# Side-chain edits in a minibinder against a DtxR-family repressor

The target was an iron (metal) dependent repressor of the DtxR family, from Bacillota.

Target sequence: MQIKESAENYLEMILILKEQIGRVRSIDIANELGFTKPSVSVAMKKLREGGYIHVDENGYITLEEKGYEIASQIYDRHQTLTNLLVSAGVSKDTAAKDACKIEHVISSESYQCIKRYFLQNK

Starting binder sequence: PEPDFSKMTLEQFRAYFRARNRAAEAAGEDDDDPGSPIGPYKAALRILLENNPEAKRAWLRRRR

Co-folded model of the target and the binder:
Amino acid sequence: MQIKESAENYLEMILILKEQIGRVRSIDIANELGFTKPSVSVAMKKLREGGYIHVDENGYITLEEKGYEIASQIYDRHQTLTNLLVSAGVSKDTAAKDACKIEHVISSESYQCIKRYFLQNK
Amino acid sequence: PEPDFSKMTLEQFRAYFRARNRAAEAAGEDDDDPGSPIGPYKAALRILLENNPEAKRAWLRRRR
Repeated sequence: MQIKESAENYLEMILILKEQIGRVRSIDIANELGFTKPSVSVAMKKLREGGYIHVDENGYITLEEKGYEIASQIYDRHQTLTNLLVSAGVSKDTAAKDACKIEHVISSESYQCIKRYFLQNK
Repeated sequence: PEPDFSKMTLEQFRAYFRARNRAAEAAGEDDDDPGSPIGPYKAALRILLENNPEAKRAWLRRRR
């Protein structure tokens, strides 16, 4: 099942913030990014209903298995695509921004082939 | 003009994105996809953490 880019970004953001502060609630996401609490809460409700996250009785968010798979996949793609673009001569700033866009839209087949080709020729 | 994220403290980085995203929300610029500002945040965070050891230490220092 494919989900929207924004949902994938939220899943990755949960992973990132959990590494930083250990336990994550909707308000932590809203404060970090300067979003309204209601808009973040709506996004979290959609992710919970889709089975991507669990929210406990105190509001703390954890990634379910399929949410973690998406978050970690996006994280891996970002790292590899940024490095690939820099290696090809793209500036670090442009590479990071472009990687953030590409990571959501590239098929798994294309990504794995490109990653393998890049690593073999480096 | 966009700041040099590699030279920011973690607190400056956070303040910058909070201000940027609040201004965009106040101007109504994010009505198509409210998650769209997360991409620029992630890209800038990568630049910060890979190029600023003090910011990286601050990022990693907190555990609960």

All structures and outcomes described here were computed, and none was measured.

## Round 1: Pro34→Arg/Tyr41→Trp

Binder loop residue Pro34 grazed target Phe35, while Tyr41, in helix 2, packed against target Met13, Glu32 and Leu33 and hydrogen-bonded to Glu32. Judged against the starting design, Pro34→Arg/Tyr41→Trp improved predicted binding, and the variant became the incumbent.

Arg34 rested on target Phe35 and made a backbone hydrogen bond to Tyr10. Trp41 gave up the hydrogen bond but added target Ile16 to its packing. The larger ring may have covered this hydrophobic patch better, although either edit could explain the gain.

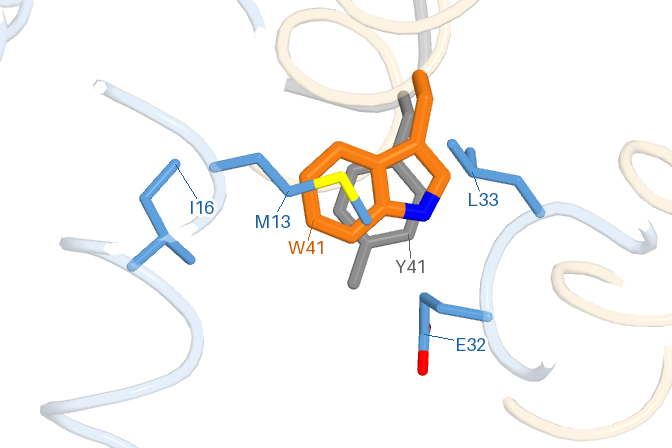
Tyr41→Trp, with the old side chain in gray, the new one in orange, and target Met13, Ile16, Glu32 and Leu33 in blue. These views use one predicted model apiece and draw its polar contacts as dashes; only those that persist from model to model count as bonds in the text.

## Round 2: Arg34→Pro/Gly35→Pro/Trp59→Arg

Binder Arg34 and Gly35 made backbone hydrogen bonds to target Tyr10 and Asn9, respectively, and Trp59, in helix 3, lay against target Ile16 and Gln20. By the model's reckoning, the variant was a far weaker binder than the incumbent.

No reliable pose emerged. Proline lacks an amide hydrogen and restricts the backbone, so it may have distorted the start of helix 2, but losing the Trp59 ring could also have mattered.

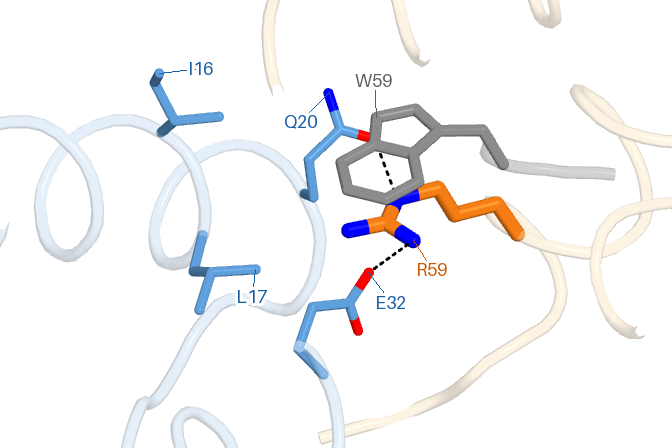
Trp59→Arg, with target Ile16, Leu17, Gln20 and Glu32.

## Round 3: Lys42→Arg

Binder Lys42, in helix 2, packed against target Glu12 and His78 and formed salt bridges with Glu12 and Glu103. Given Lys42→Arg, predicted binding rose, and the edit was carried forward.

Arg42 lost the Glu103 bridge but kept the other, hydrogen-bonded to target Gln79 and extended its packing to Ile16 and Cys100. Its broad guanidinium group probably filled the site better while preserving the positive charge.

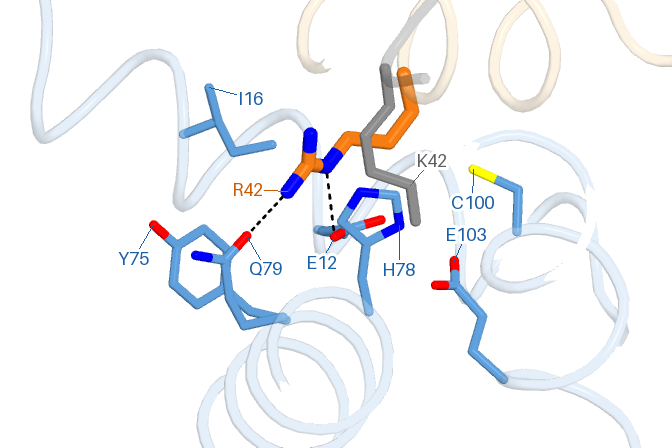
Lys42→Arg, with target Glu12, Ile16, His78, Gln79, Cys100 and Glu103.

## Round 4: Glu25→Asp/Ile38→Val/Arg42→Phe

Binder Glu25, in helix 1, brushed the target's Gly34–Thr36 loop. Ile38, in helix 2, packed against target Asn9, Tyr10, Met13 and Leu33, and Arg42 paired with Glu12. Were the binder to take on these edits, the predicted result would be a large loss of binding.

The complex could not be modelled with confidence. Shrinking a hydrophobic contact and removing a salt bridge were both plausible causes.

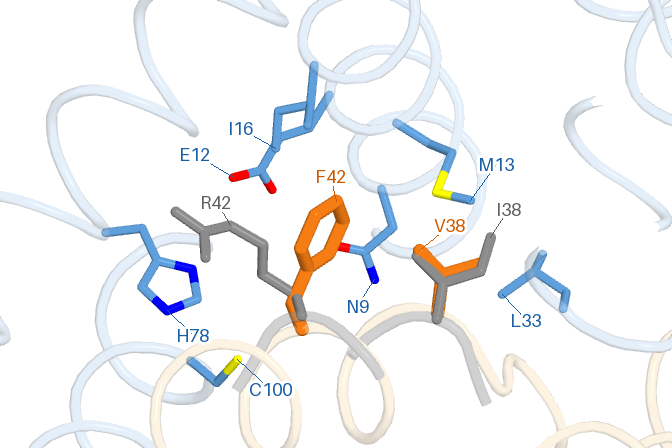
Arg42→Phe and Ile38→Val, with target Asn9, Glu12, Met13, Leu33 and His78.

## Round 5: Glu2→Tyr

Glu2, in the binder's N-terminal loop, formed a salt bridge with target Lys97. Judged against the incumbent, Glu2→Tyr conferred essentially no change in predicted binding, and it was not retained.

Tyr2 found no stable contact, suggesting that the bridge had contributed little.

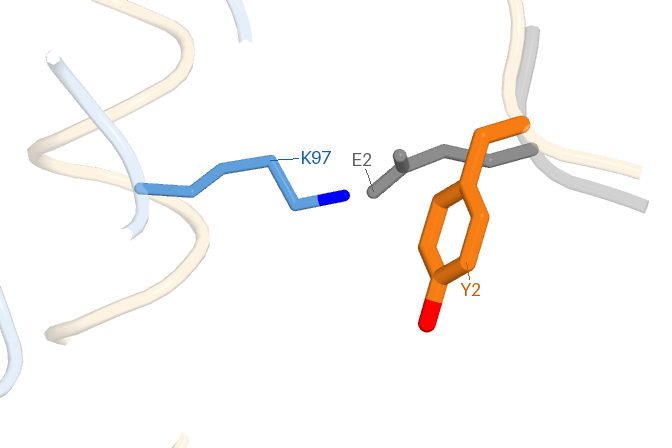
Glu2→Tyr, with target Lys97.

## Round 6: Ala43→Lys

Binder Ala43, in helix 2, sat against target Ala96, Lys97 and Cys100. The model rated the Ala43→Lys variant a much weaker binder than the incumbent.

Lys43 made no lasting contact, and binder Glu2, Arg42 and Ile47 lost theirs with target Lys97, Cys100 and Asp93, respectively. The longer side chain probably did not fit where the helices approached closely.

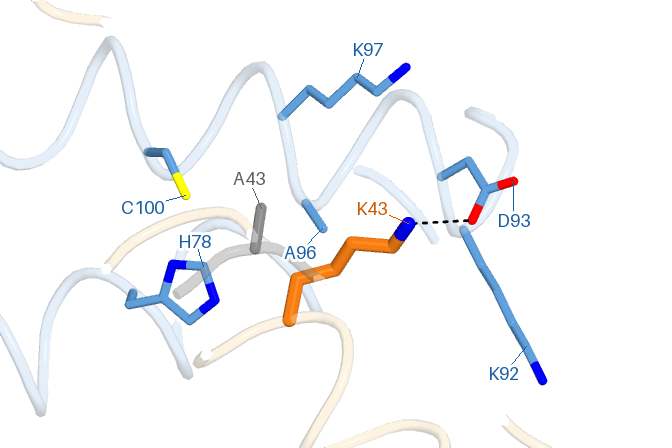
Ala43→Lys, with target Asp93, Ala96, Lys97 and Cys100.

## Round 7: Trp41→Phe/Trp59→Gln/Arg62→Tyr

Binder Trp41 and Trp59 both touched target Ile16, while Arg62, in helix 3, lay against target Gln20 and formed a salt bridge with Glu32. With these three edits, predicted binding dropped sharply.

The binder had no dependable placement. Reduced aromatic packing and the lost charge could each have been responsible.

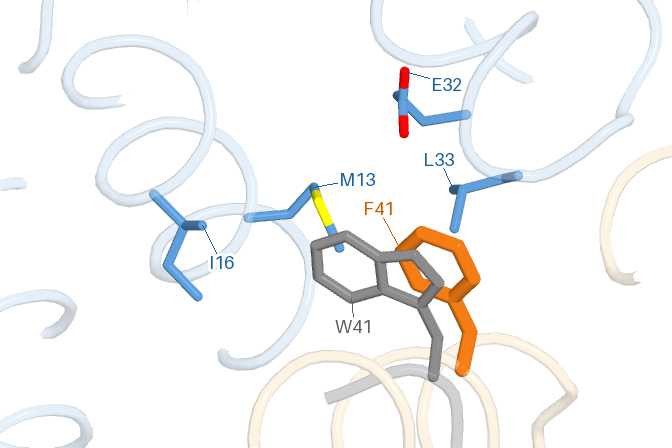
Trp41→Phe, with target Met13, Ile16, Glu32 and Leu33.

## Round 8: Glu2→Thr/Arg22→Phe/Arg42→Lys

Binder Glu2 paired with target Lys97, Arg22 in helix 1 grazed target Gly34, and Arg42 occupied the site around target Glu12. Adopting these edits would, by prediction, cost binding.

Thr2 and Phe22 made only marginal contact. Lys42 regained the bridge to target Glu103 but lost Ile16 and Gln79. Together with round 3, this pointed to the return of lysine as the likeliest cause.

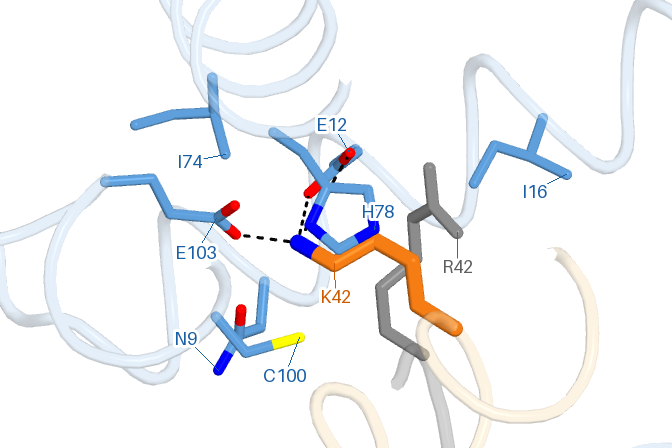
Arg42→Lys, with target Glu12, Ile16, His78, Cys100 and Glu103.

## Round 9: Arg62→Ile

Binder Arg62 contacted target Gln20 and paired with Glu32. Relative to the incumbent, Arg62→Ile greatly diminished predicted binding.

Ile62 scarcely reached target Glu32, and the pose shifted. Binder Trp41 lost target Ile16, and Arg42 exchanged its Gln79 hydrogen bond for links to Asn9 and Glu103. The long, charged side chain at position 62 may have helped hold the binder in register.

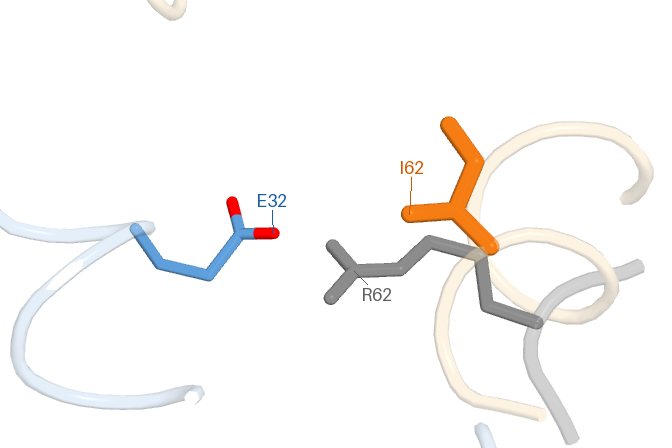
Arg62→Ile and target Glu32, with the old binder superposed on the new pose.

## Round 10: Ile47→Trp

Binder Ile47, in helix 2, packed against target Asp93 and Ala96. By the model's reckoning, the Ile47→Trp variant was a weaker binder than the incumbent.

Trp47 merely skimmed target Lys92, and binder Arg42, Ala43 and Arg62 each lost some packing. The indole was probably too bulky to settle into the same place.

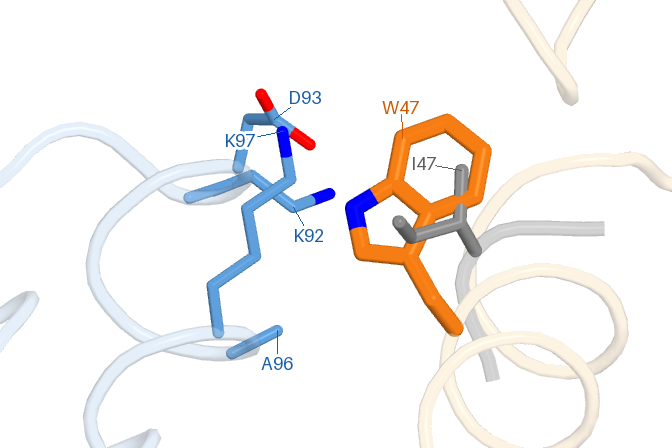
Ile47→Trp, with target Lys92, Asp93, Ala96 and Lys97.

## Round 11: Arg14→Asn/Phe17→Ile/Arg18→Asn

In binder helix 1, Arg14 formed a salt bridge with target Glu32, Phe17 lightly touched Leu33, and Arg18 hydrogen-bonded to the Asn31 backbone and lay against Gly34. Given these edits, predicted binding fell steeply.

No trustworthy pose was obtained. Asparagine may have been too short to replace the Arg18 contacts, or the edits may have unsettled the helix itself.

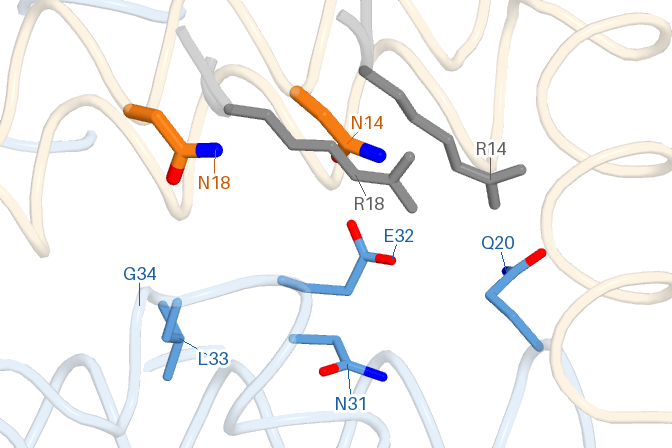
Arg18→Asn and Arg14→Asn, with target Asn31, Glu32, Leu33 and Gly34.

## Round 12: Ile38→Val/Arg42→Phe

Binder Ile38 covered the patch around target Tyr10 and Met13, and Arg42 engaged target Glu12 and Gln79. Were the binder to take on both edits, a large loss of binding would be expected.

The pose was again uncertain, so this pair reproduced the outcome of round 4 without Glu25→Asp.

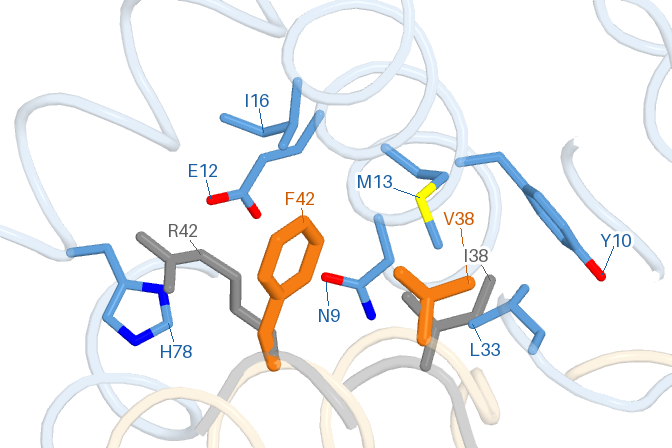
Arg42→Phe and Ile38→Val, with target Tyr10, Glu12, Met13, Leu33 and His78.

## Round 13: Glu2→Asp/Ile38→Leu/Arg63→Gln

Binder Glu2 paired with target Lys97, and Ile38 packed against target Asn9, Tyr10, Met13 and Leu33. Arg63, in the C-terminal tail, formed a salt bridge with target Glu19 and a backbone hydrogen bond with Gln20. Judged against the incumbent, these edits conferred much poorer predicted binding.

Asp2 and Leu38 kept the same partners. Gln63 retained only packing on target Gln20, and binder Arg62 lost its bridge to Glu32. Weaker anchoring of the tail was a plausible cause, though the altered shape at position 38 could not be excluded.

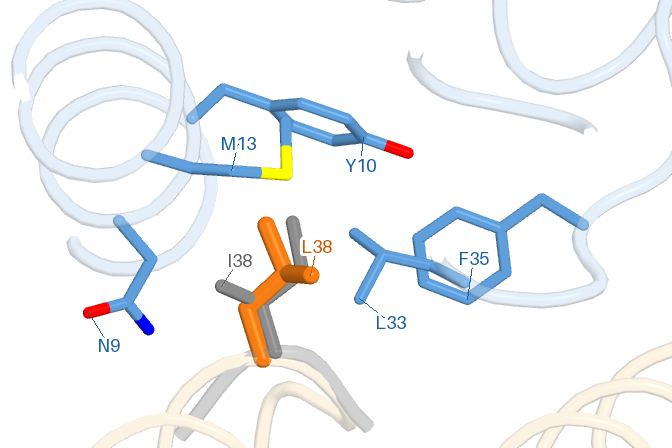
Ile38→Leu, with target Asn9, Tyr10, Met13, Leu33 and Phe35.

## Round 14: Pro37→Leu/Arg42→Phe

Binder Pro37, in helix 2, rested on target Phe35, and Arg42 bonded to target Glu12 and Gln79. The variant was modelled as a weaker binder than the incumbent.

Leu37 stayed on target Phe35. Phe42 packed against Glu12, Met13, Ile16 and His78 but could supply neither polar bond, which probably explained the loss. Because a pose survived here, Val38 may have deepened the losses in rounds 4 and 12.

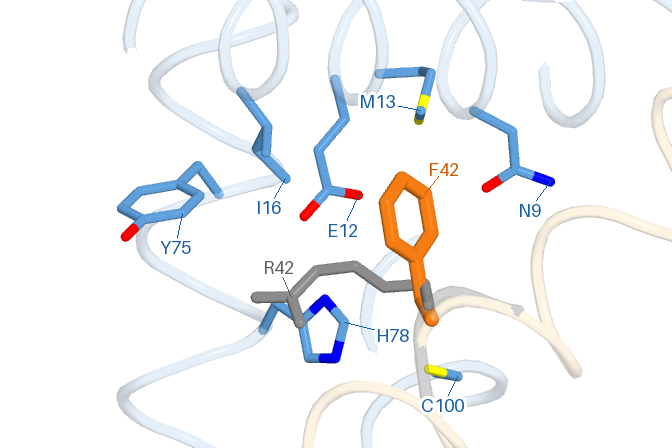
Arg42→Phe, with target Glu12, Met13, Ile16 and His78.

## Round 15: Arg14→Leu/Pro37→Ala/Arg46→Lys

Binder Arg14 paired with target Glu32, and Pro37 lay on target Phe35. Arg46, in helix 2, packed against target His78, Thr82 and Ala96 and hydrogen-bonded to Gln79 and Asn83. Given these edits, predicted binding rose markedly, and the variant became the incumbent.

Leu14 hardly touched target Glu32, and Ala37 remained on Phe35. Lys46 packed against target His78, Gln79 and Thr82 and kept the Asn83 hydrogen bond. Binder Asp33 gained a backbone hydrogen bond to target Tyr10 and packing on Val42 and Ala43, while Ile38 and Trp41 lost some contacts. Replacing the proline may have let the preceding loop settle onto the target, but no edit was tested alone.

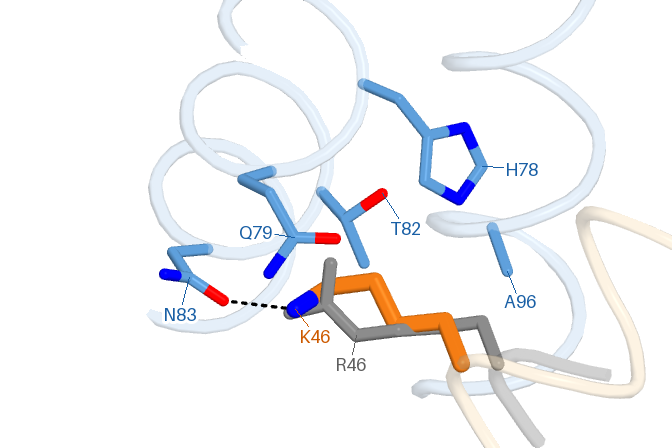
Arg46→Lys, with target His78, Gln79, Thr82, Asn83 and Ala96.

## Round 16: Ala43→His

Binder Ala43 now packed against target Ala96. Were the binder to take on Ala43→His, the computed result would be a severe loss of binding.

His43 touched target Asp93 and Ala96, but binder Arg42 lost Gln79 and Cys100 while gaining Glu103, and Glu2 lost Lys97. As with lysine, the added bulk appeared to displace neighbouring contacts.

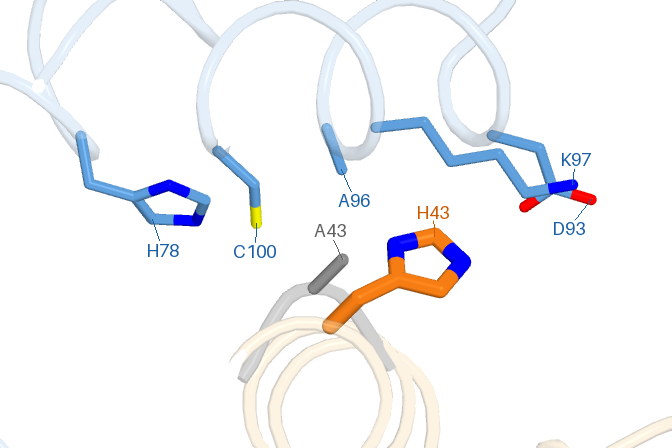
Ala43→His, with target Asp93, Ala96, Lys97 and Cys100.

## Round 17: Asn21→Arg

Binder Asn21, in helix 1, hydrogen-bonded to the backbone of target Leu33 and packed against Phe35. Compared with the incumbent, Asn21→Arg greatly diminished predicted binding.

The model found no convincing pose. Arginine was probably too long for a site where a short amide met the target backbone.

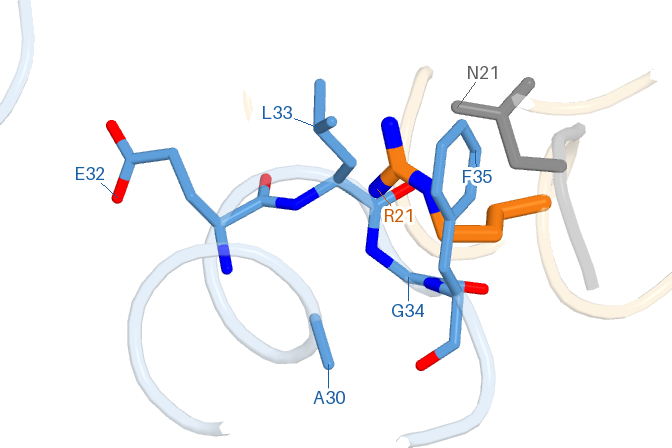
Asn21→Arg with target Glu32, Leu33, Gly34 and Phe35, the variant superposed on the earlier design's pose.

## The final design

The best design was that of round 15, carrying Arg14→Leu/Pro34→Arg/Pro37→Ala/Tyr41→Trp/Lys42→Arg/Arg46→Lys. It had a confidently modelled interface and was predicted to bind far better than the starting design.

Final binder sequence: PEPDFSKMTLEQFLAYFRARNRAAEAAGEDDDDRGSAIGPWRAALKILLENNPEAKRAWLRRRR

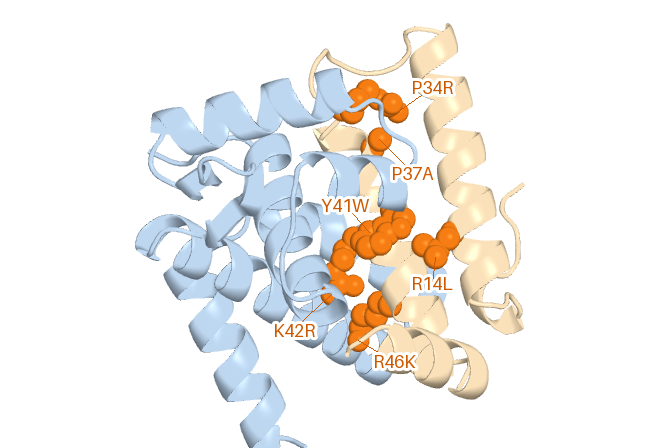
The whole final complex, with the target in pale blue, the binder in pale orange and side chains differing from the start as orange spheres.

## What the target wants from a binder

The predictions favored an interface centred on binder helix 2. Ile38 and Trp41 provided hydrophobic cover around target Tyr10, Met13, Leu33 and Phe35. Position 42 did best with arginine, which combined a salt bridge to target Glu12, a hydrogen bond to Gln79 and broad packing. Near target Ala96, small Ala43 and aliphatic Ile47 were preferred. Lys46 and Ala37 belonged to the best design, although their separate contributions remained unknown.

On the flanks, the predictions favored a short amide at binder position 21 against the target Leu33 backbone, and arginine at 62 opposite target Glu32. Evidence for keeping Arg18, Gly35, Trp59 and Arg63 came only from combined edits. The salt bridges of binder Glu2 and Arg14 appeared dispensable.

The clearest changes to avoid were added bulk at binder positions 21, 43 and 47, and uncharged replacements for Arg42 or Arg62.